# Side-chain changes in a nanobody against a putative antidote protein

A leucine sits among the lysines near the N terminus of this target, a putative addiction module antidote protein from Hyphomicrobiales. That greasy side chain in a highly charged loop, together with the helices nearby, marks the site our nanobody approaches. Every structure here is a prediction and every outcome is inferred from those predictions, with nothing measured.

The target, possibly one domain of the protein: MKKKKLDVSRKLDTPEQQGAYIGRAVATGDAPTIRNAVGVVARKRGMTHIASTTNLNRESLYRALGDQGNPEFATMLKVMKALGLKLSVASIASTARAKAKAEKKRSA

The starting nanobody, numbered sequentially along its chain: QVQLVESGGGLVQAGGSLKVSCAASGRSFSTYIMAWFRQAPGKEREFVSGILAEGLTFYADSVKGRFTISRDNTKNTVSLQMDSLKPEDTAVYYCAALKLSSSIVNEPSNYDYWGQGTQVTVSS

Computed backbone of the complex, before any changes:
């Protein structure tokens, strides 16, 4: 009897949950991980819809966001925009200081 | 580089309750998918329950409604409350952590870090 795979996408019902999932993947700094997380959410939302919104070929989008894909950065920006997301940047140093301050506050 | 240490296993009668806990080392705990797997003698390791960093949960059908997974990202712990225990729940229970390398939560080969396990025995 084959085991049914439990995909996290089953629980990513809201844009906020989808954005949080992608955001955690971005935090890893690992490009294949980020690509895969974006792919999970894009497939959840519907690849036909994403392709239409981004004016990208649907088959090309499937390949780009698949396990072996190497999407161009412009492609990723278009997909993220279509998902209702934007990229923002924070310095690693300022993030570390904010995190350390929050941890000190919690442990006090 | 993450170490996972389970605790709380023991002997309990059928119909009883038990809570197992997993303590994780490291500051990255809040980014991992955390899960419990179990392995009975002569059987394959099987998925029990998982929890995403933001609190979304998954359960194997065999434990749904009886087991409750929870996590505390400030204490770096994940817990499994097991109610209405049955003899078929007898197993070594393993805590595991997944660094988002996969979206599939019930496949043991996807998990990056494992504890050494805690024995749960349910007598009839």
């Amino acid at each position: 009897m084959k085991k049914k795979k439990l995909d996290v996408s089953r629980k990513l019902d809201t844009p906020e949950q989808q954005g949080a999932y992608i955001g955690r993947a971005v935090a890893t700094g690992d490009a294949p991980t980020i690509r895969n997380a974006v792919g999970v959410v894009a497939r959840k939302r519907g690849m036909t819809h994403i392709a239409s919104t981004t004016n990208l070929n649907r088959e090309s989008l499937y390949r780009a966001l698949g396990d072996q894909g190497n999407p161009e950065f412009a492609t990723m920006l278009k997909v993220m925009k279509a998902l209702g997301l934007k990229l923002s940047v924070a310095s690693i140093a300022s993030t570390a200081r904010a995190k350390a301050k929050a941890e000190k506050k919690r442990s006090a | 580089q993450v170490q996972l240490v389970e605790s709380g296993g023991g002997l309990v009668q059928a119909g009883g309750s038990l809570k197992v806990s997993c303590a994780a080392s490291g500051r990255s705990f809040s980014t991992y998918i955390m899960a419990w797997f179990r392995q009975a003698p002569g059987k394959e390791r099987e998925f029990v329950s998982g929890i995403l960093a933001e609190g979304l949960t998954f359960y194997a059908d065999s434990v749904k409604g009886r087991f409750t997974i929870s996590r505390d990202n400030t204490k770096n712990t994940v817990s499994l409350q097991m109610d209405s225990l049955k003899p078929e729940d007898t197993a070594v229970y393993y805590c595991a952590a997944l660094k988002l390398s996969s979206s599939i939560v019930n496949e043991p080969s996807n998990y990056d870090y494992w504890g050494q396990g805690t024995q749960v025995t349910v007598s009839s």

In the starting model, CDR3 runs alongside the target's N-terminal segment. Nanobody Ser103 and Val105 pair their backbones with target Val8 and Leu6, while nanobody Ile104 and Asn106 lie against target Lys5. In CDR2, Leu52 and Phe58 cover target Val8, and Leu56 reaches target Lys11 and Gln17. Each mutant carries two replacements in the nanobody and is compared with the baseline, the best design up to that point.

1. Phe58→Ile with Ser103→Thr ranks lower than the starting design. In CDR2, Ile58 still touches target Val8 and Lys11. In CDR3, Thr103 keeps serine's hydrogen bonds to target Asp7 and Val8 and adds packing on Val8. Nanobody Leu100 loses target Arg24, but the contacts offer no clear explanation.

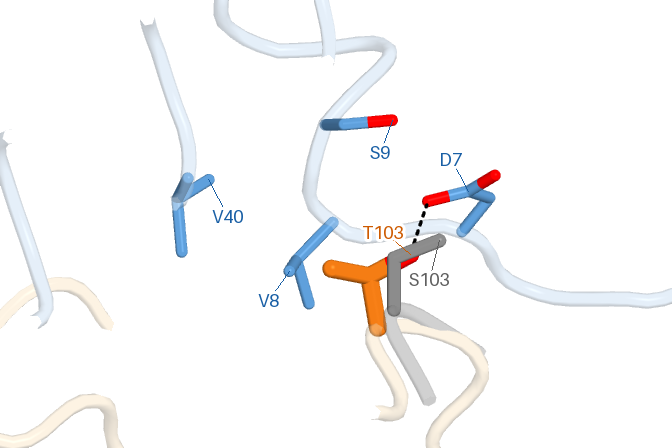
Ser103→Thr near target Asp7, Val8 and Val40, with the old binder laid onto the new pose, the old side chain gray, the new one orange and target residues blue. Dashes in these pictures mark polar contacts in a single prediction; the discussion ignores those that don't recur across predictions.

2. Thr31→Asp with Thr57→Ile is predicted to be advantageous. In CDR1, Thr31 only grazed target Arg24, whereas Asp31 rests on target Thr28. In CDR2, Ile57 keeps the backbone hydrogen bond to target Lys11, and nanobody Leu100 trades target Arg24 for Thr33. A closer fit on the helices may help, though neither replacement can take the credit alone. Both enter the baseline.

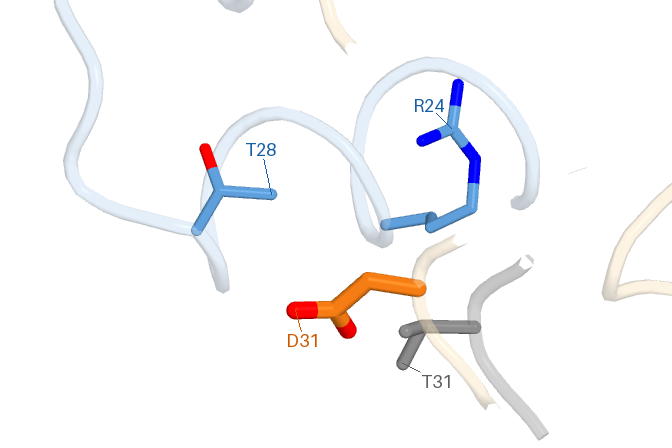
Thr31→Asp beside target Arg24 and Thr28.

3. With Leu100→Pro and Ser103→Leu, predicted affinity decreases sharply. Leu100 lay on target Thr28 and Thr33, but proline finds no steady partner and the pose shifts. Leu103 keeps the backbone pairing with target Val8, yet has no hydroxyl to offer target Asp7. Proline also restricts the backbone, so CDR3 may lose its shape along with these contacts.

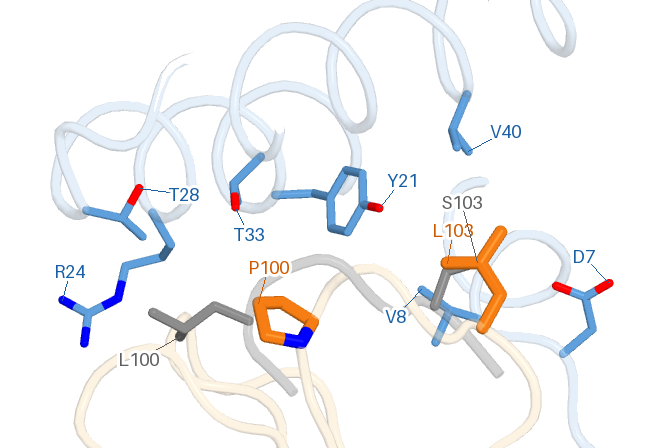
Leu100→Pro and Ser103→Leu with target Asp7, Val8, Thr28 and Thr33.

4. Ser101→Arg with Ser103→Thr ranks far worse. Ser101, in CDR3, made a backbone hydrogen bond to target Asn36, which Arg101 here only brushes. Thr103 keeps its hydrogen bonds and also reaches target Val40. Threonine has now appeared at 103 in two lower-ranked mutants, so its extra methyl may be awkward, although it has not been tested alone.

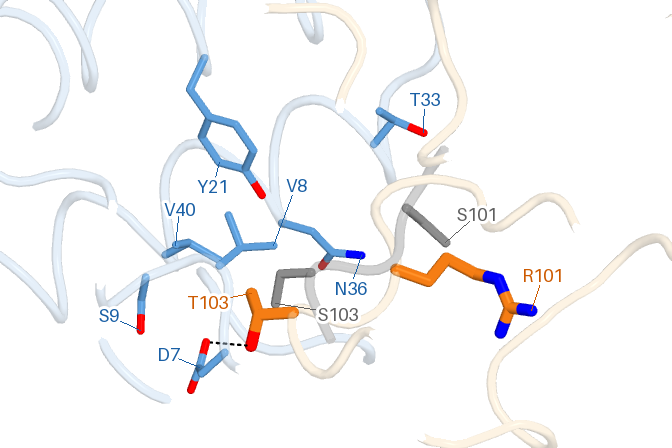
Ser101→Arg and Ser103→Thr near target Asp7, Val8, Asn36 and Val40.

5. Ile57→Arg with Ile104→Val is predicted to be tolerated, ranking about level with the baseline, which stays. Arg57 loses the backbone hydrogen bond to target Lys11. The shorter Val104 gives up target Asp7 but still leans on target Lys5, whose long carbon chain suits an aliphatic neighbor. The lost contacts appear to matter little.

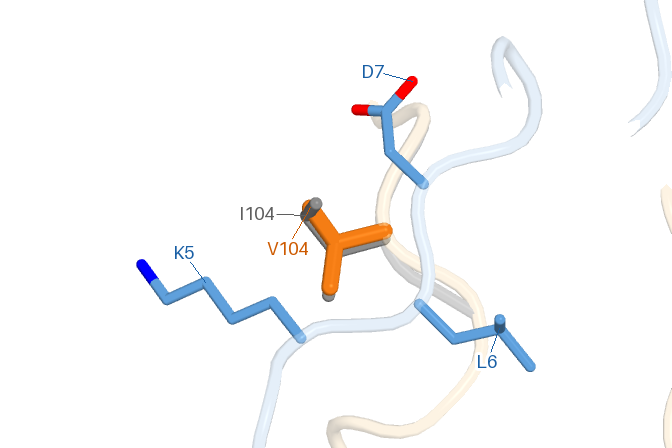
Ile104→Val against target Lys5, Leu6 and Asp7.

6. Phe58→Gln with Ile104→Trp is predicted to be severely damaging. The model no longer places the nanobody with confidence, so there are no new contacts to read. Glutamine puts a polar amide where a ring covered target Leu6, Val8 and Lys11. Tryptophan may also be too bulky for isoleucine's place along target Lys5 and Asp7.

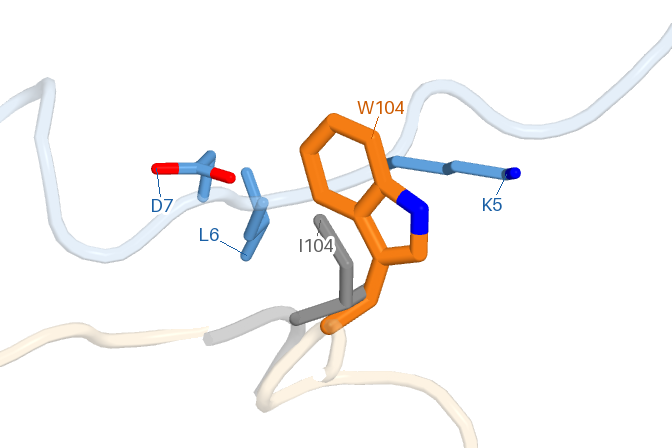
Ile104→Trp by target Lys5, Leu6 and Asp7, with the mutant laid onto the earlier design's pose.

7. Phe58→Leu with Asn106→His ranks far lower. No reliable pose emerges. Leucine is hydrophobic, but lacks the broad face that phenylalanine presents to target Leu6 and Val8. Asn106, in CDR3, hydrogen bonded to the backbone of target Lys4 and Leu6, a geometry that histidine's ring may not reproduce.

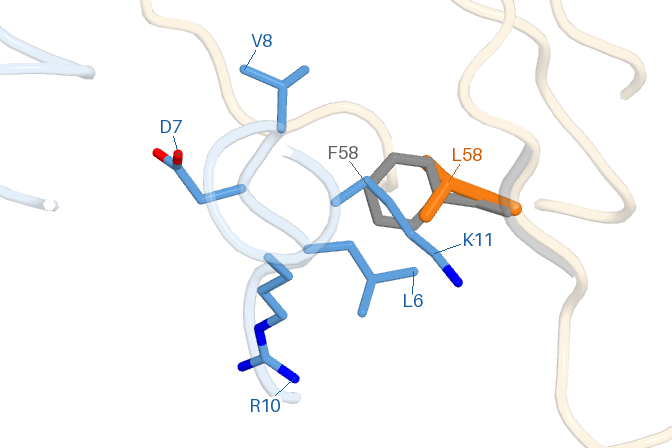
Phe58→Leu near target Leu6, Val8 and Lys11, with the mutant laid onto the earlier design's pose.

8. Asp31→Ala with Ile104→Leu leaves predicted affinity essentially unchanged, and the baseline stands. Ala31 has only a faint contact with target Thr28, where aspartate packed, which suggests that the negative charge is dispensable. Leu104, like valine before it, keeps target Lys5 and releases Asp7. Modest aliphatic side chains seem interchangeable there.

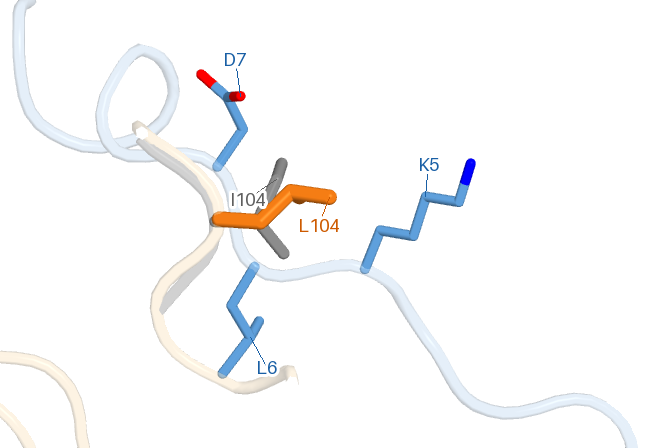
Ile104→Leu against target Lys5, Leu6 and Asp7.

9. For Leu56→Asn with Ile104→Phe, the ranking is much worse. The binding mode becomes uncertain. Leu56 offered a nonpolar surface to the carbon chains of target Lys11 and Gln17, a role for which asparagine is poorly suited. Phenylalanine is also the second aromatic at 104 to accompany a large drop, hinting at a limit on size or shape beside target Lys5.

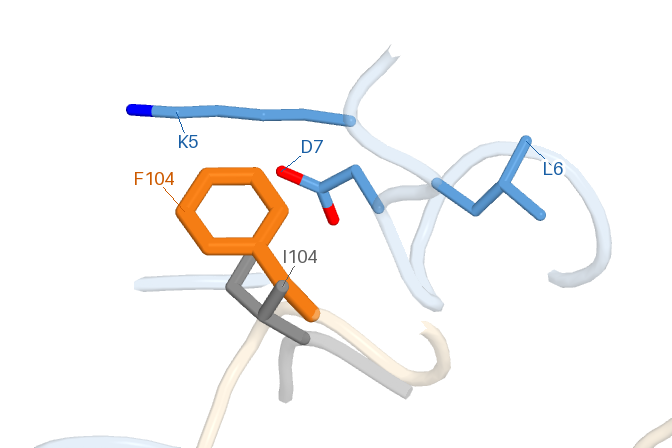
Ile104→Phe with target Lys5, Leu6 and Asp7.

10. Asp31→Thr with Ile57→Val ranks lower. Back to its original threonine, position 31 merely skims target Arg24 and Thr28, while Val57 retains the backbone hydrogen bond to target Lys11. Weaker packing on Thr28 is a tempting explanation, but alanine lost that packing too in a tolerated mutant. The contacts leave the cause open.

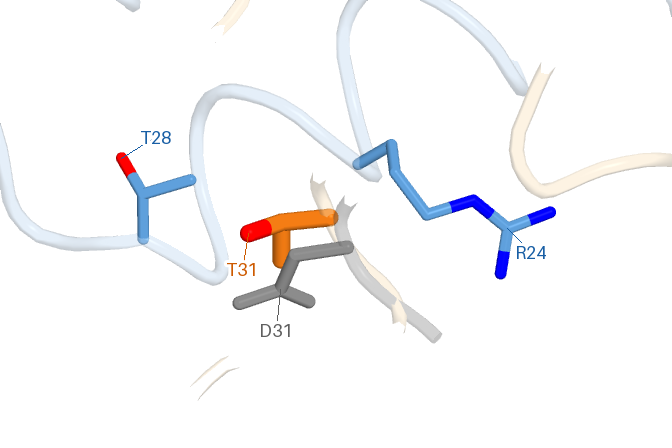
Asp31→Thr beside target Arg24 and Thr28.

11. Phe58→Ala with Ser103→Leu brings a large decrease in predicted affinity. The nanobody has no dependable placement. Alanine removes the ring that covered target Leu6, Val8 and Lys11, and leucine removes the hydroxyl that met target Asp7. Both sides of the grip on the N-terminal segment are probably weakened.

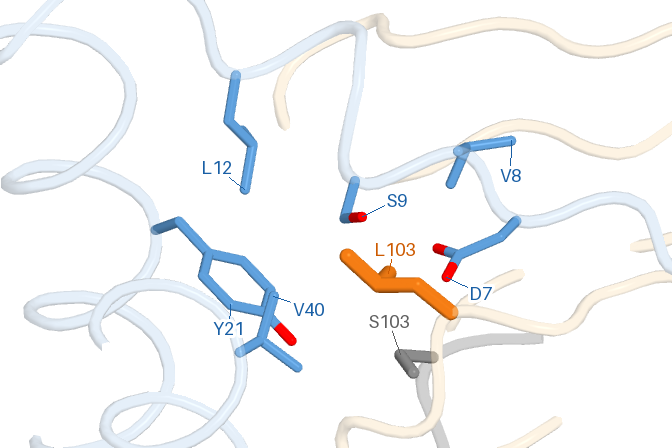
Ser103→Leu among target Asp7, Val8, Tyr21 and Val40.

12. Ile57→Leu with Ser103→Leu also ranks far below the baseline. Again the pose is unresolved. Ile57 met target Lys11 through its backbone, which leucine could in principle do too. Suspicion falls more on Leu103, present in three large drops with different partners, though it is never isolated.

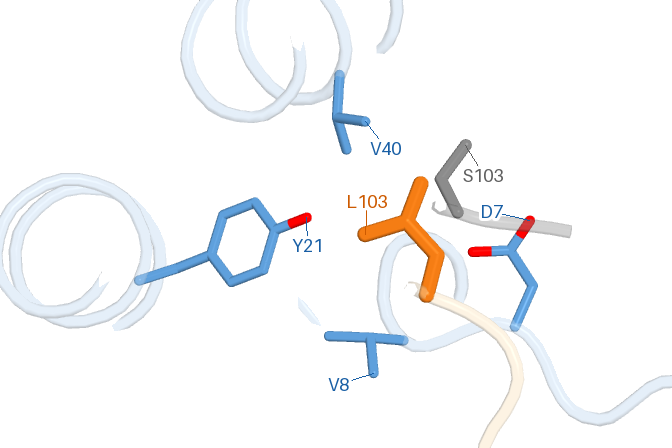
Ser103→Leu near target Asp7, Val8, Tyr21 and Val40.

13. Ile57→Leu with Ser102→Asp is predicted to be highly damaging. No trustworthy complex is modelled. Ser102, in CDR3, was only just in reach of target Tyr21, and a charge so close to the interface could be costly to shield from water. However, Leu57 has now featured in two large drops and cannot be cleared.

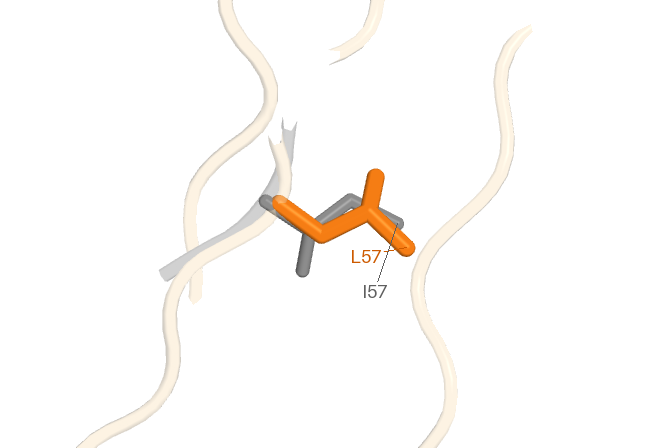
Ile57→Leu, with the mutant laid onto the earlier design's pose and no target residue close enough to draw.

14. With Phe58→Trp and Leu100→Gly, the design ranks worse. Trp58 covers target Leu6, Val8 and Lys11 as phenylalanine did, but neighboring nanobody Leu52 moves off target Val8 toward Tyr21 and Arg24. Gly100 gives up leucine's packing on target Thr28 and Thr33. Crowding by the larger ring, a looser CDR3 or both could be responsible.

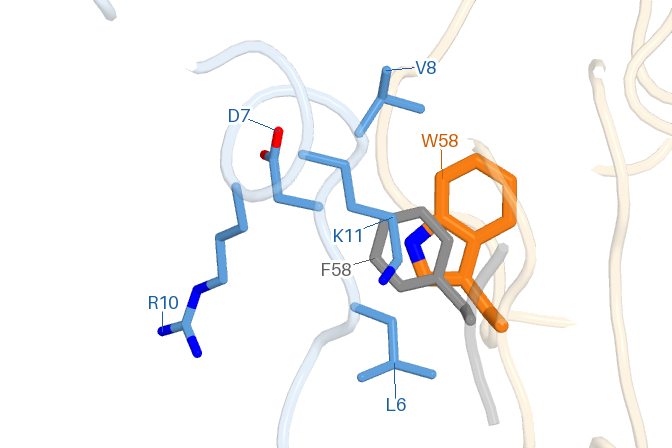
Phe58→Trp over target Leu6, Val8 and Lys11.

15. Predicted affinity decreases steeply for Ser101→Asn with Asn106→Ser. Asn101 preserves the backbone hydrogen bond to target Asn36. Ser106 still bonds to the backbone of target Lys4 and Leu6, but no longer packs on target Lys5, and nanobody Leu100 swaps target Thr33 for Arg24. Asparagine's extra reach at 106 may matter, yet these small changes only partly explain so large a drop.

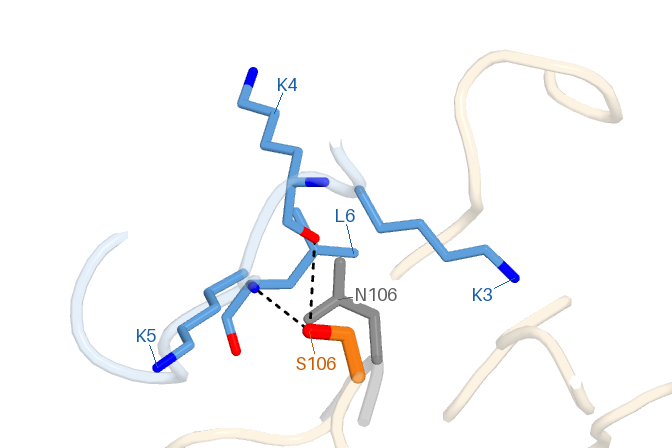
Asn106→Ser along target Lys3, Lys4, Lys5 and Leu6.

16. Leu56→Asn with Phe58→Ile ranks much lower. The prediction settles on no convincing pose. In the baseline, these two CDR2 side chains both touch target Lys11 and together extend from target Leu6 to Gln17. Making one polar and the other smaller probably erodes a shared hydrophobic patch.

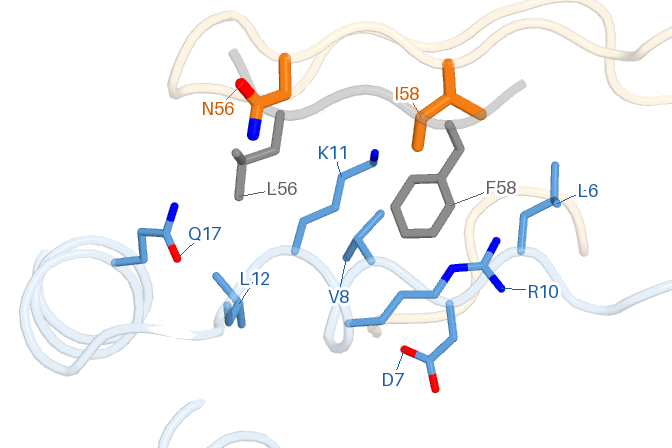
Leu56→Asn and Phe58→Ile around target Leu6, Val8, Lys11 and Gln17.

17. Asp31→Trp with Ser101→Arg ranks higher. Trp31 spreads over target Ala27 as well as Thr28. Arg101 keeps serine's backbone hydrogen bond to target Asn36, lays its long chain on target Pro32 and Thr33, and forms a salt bridge with target Asp30. The same arginine made none of these contacts in mutant 4, so its value seems to depend on context, perhaps Trp31 or an intact Ser103. Both replacements join the baseline.

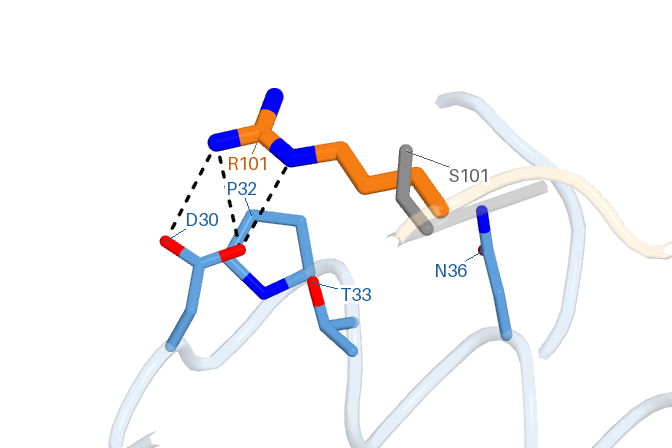
Ser101→Arg with target Asp30, Pro32, Thr33 and Asn36.

18. Phe58→Asp with Ser103→Phe is predicted to be strongly damaging. Asp58 gains a salt bridge with target Arg10 but abandons target Val8 and Lys11. Phe103 loses the hydrogen bond to target Asp7 and reaches target Ser9 and Lys44. The pose shifts, taking nanobody Trp31 off target Ala27 and Thr28. The new charge pair apparently cannot repay the disrupted fit.

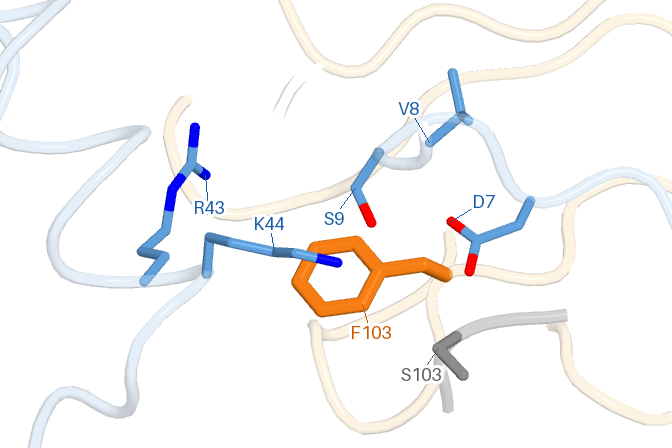
Ser103→Phe near target Asp7, Val8, Ser9 and Lys44, with the old binder laid onto the new pose.

19. Phe58→Tyr with Asn106→Ser ranks far worse. Tyr58 adds a hydrogen bond to the backbone of target Val8 but stops packing on target Leu6. Ser106 holds on to target Leu6 while losing Lys4 and Lys5. Both mutants with Ser106 lose that Lys5 contact, which again suggests that serine is too short, though tyrosine may share the blame.

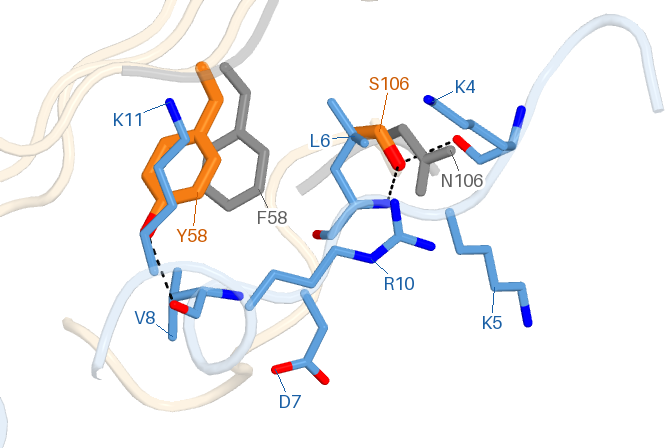
Phe58→Tyr and Asn106→Ser along the target from Lys4 to Val8, with Arg10 and Lys11.

The best design overall is mutant 17, which ranks far better than the start. It carries Thr31→Trp, Thr57→Ile and Ser101→Arg, and its predicted interface is confident.

Its sequence: QVQLVESGGGLVQAGGSLKVSCAASGRSFSWYIMAWFRQAPGKEREFVSGILAEGLIFYADSVKGRFTISRDNTKNTVSLQMDSLKPEDTAVYYCAALKLRSSIVNEPSNYDYWGQGTQVTVSS

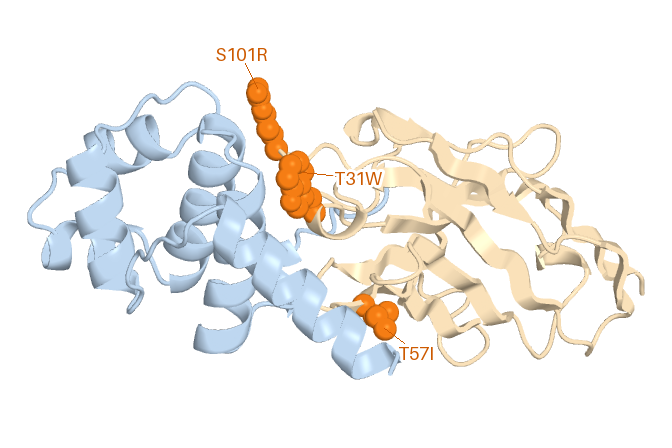
The whole final complex, with the target pale blue, the nanobody pale orange and the side chains that differ from the start as orange spheres.

## What this target wants

The predictions favor a CDR3 that pairs closely with the target's N-terminal segment. That means the small hydroxyl of Ser103 facing target Asp7, the backbone of Val105 against target Leu6, and Asn106 reaching target Lys4 through Leu6. Position 104 accepts isoleucine, valine or leucine along target Lys5.

They also favor hydrophobic cover for that segment, from framework Phe47 and from Leu52, Leu56 and Phe58 in CDR2. Every mutant that replaces Phe58 ranks lower, even those that keep an aromatic ring. Position 57 contributes through its backbone, with isoleucine retained and arginine tolerated. Around the helices, the preferred combination is a broad Trp31 on target Ala27 and Thr28 with a long, positive Arg101 reaching target Asp30.

The models argue against anything larger than serine at 103, aromatics at 104, serine or histidine at 106, asparagine at 56, leucine at 57, aspartate at 102, and proline or glycine at 100. Because replacements always come in pairs, these are patterns across mutants, and no single side chain's effect is established.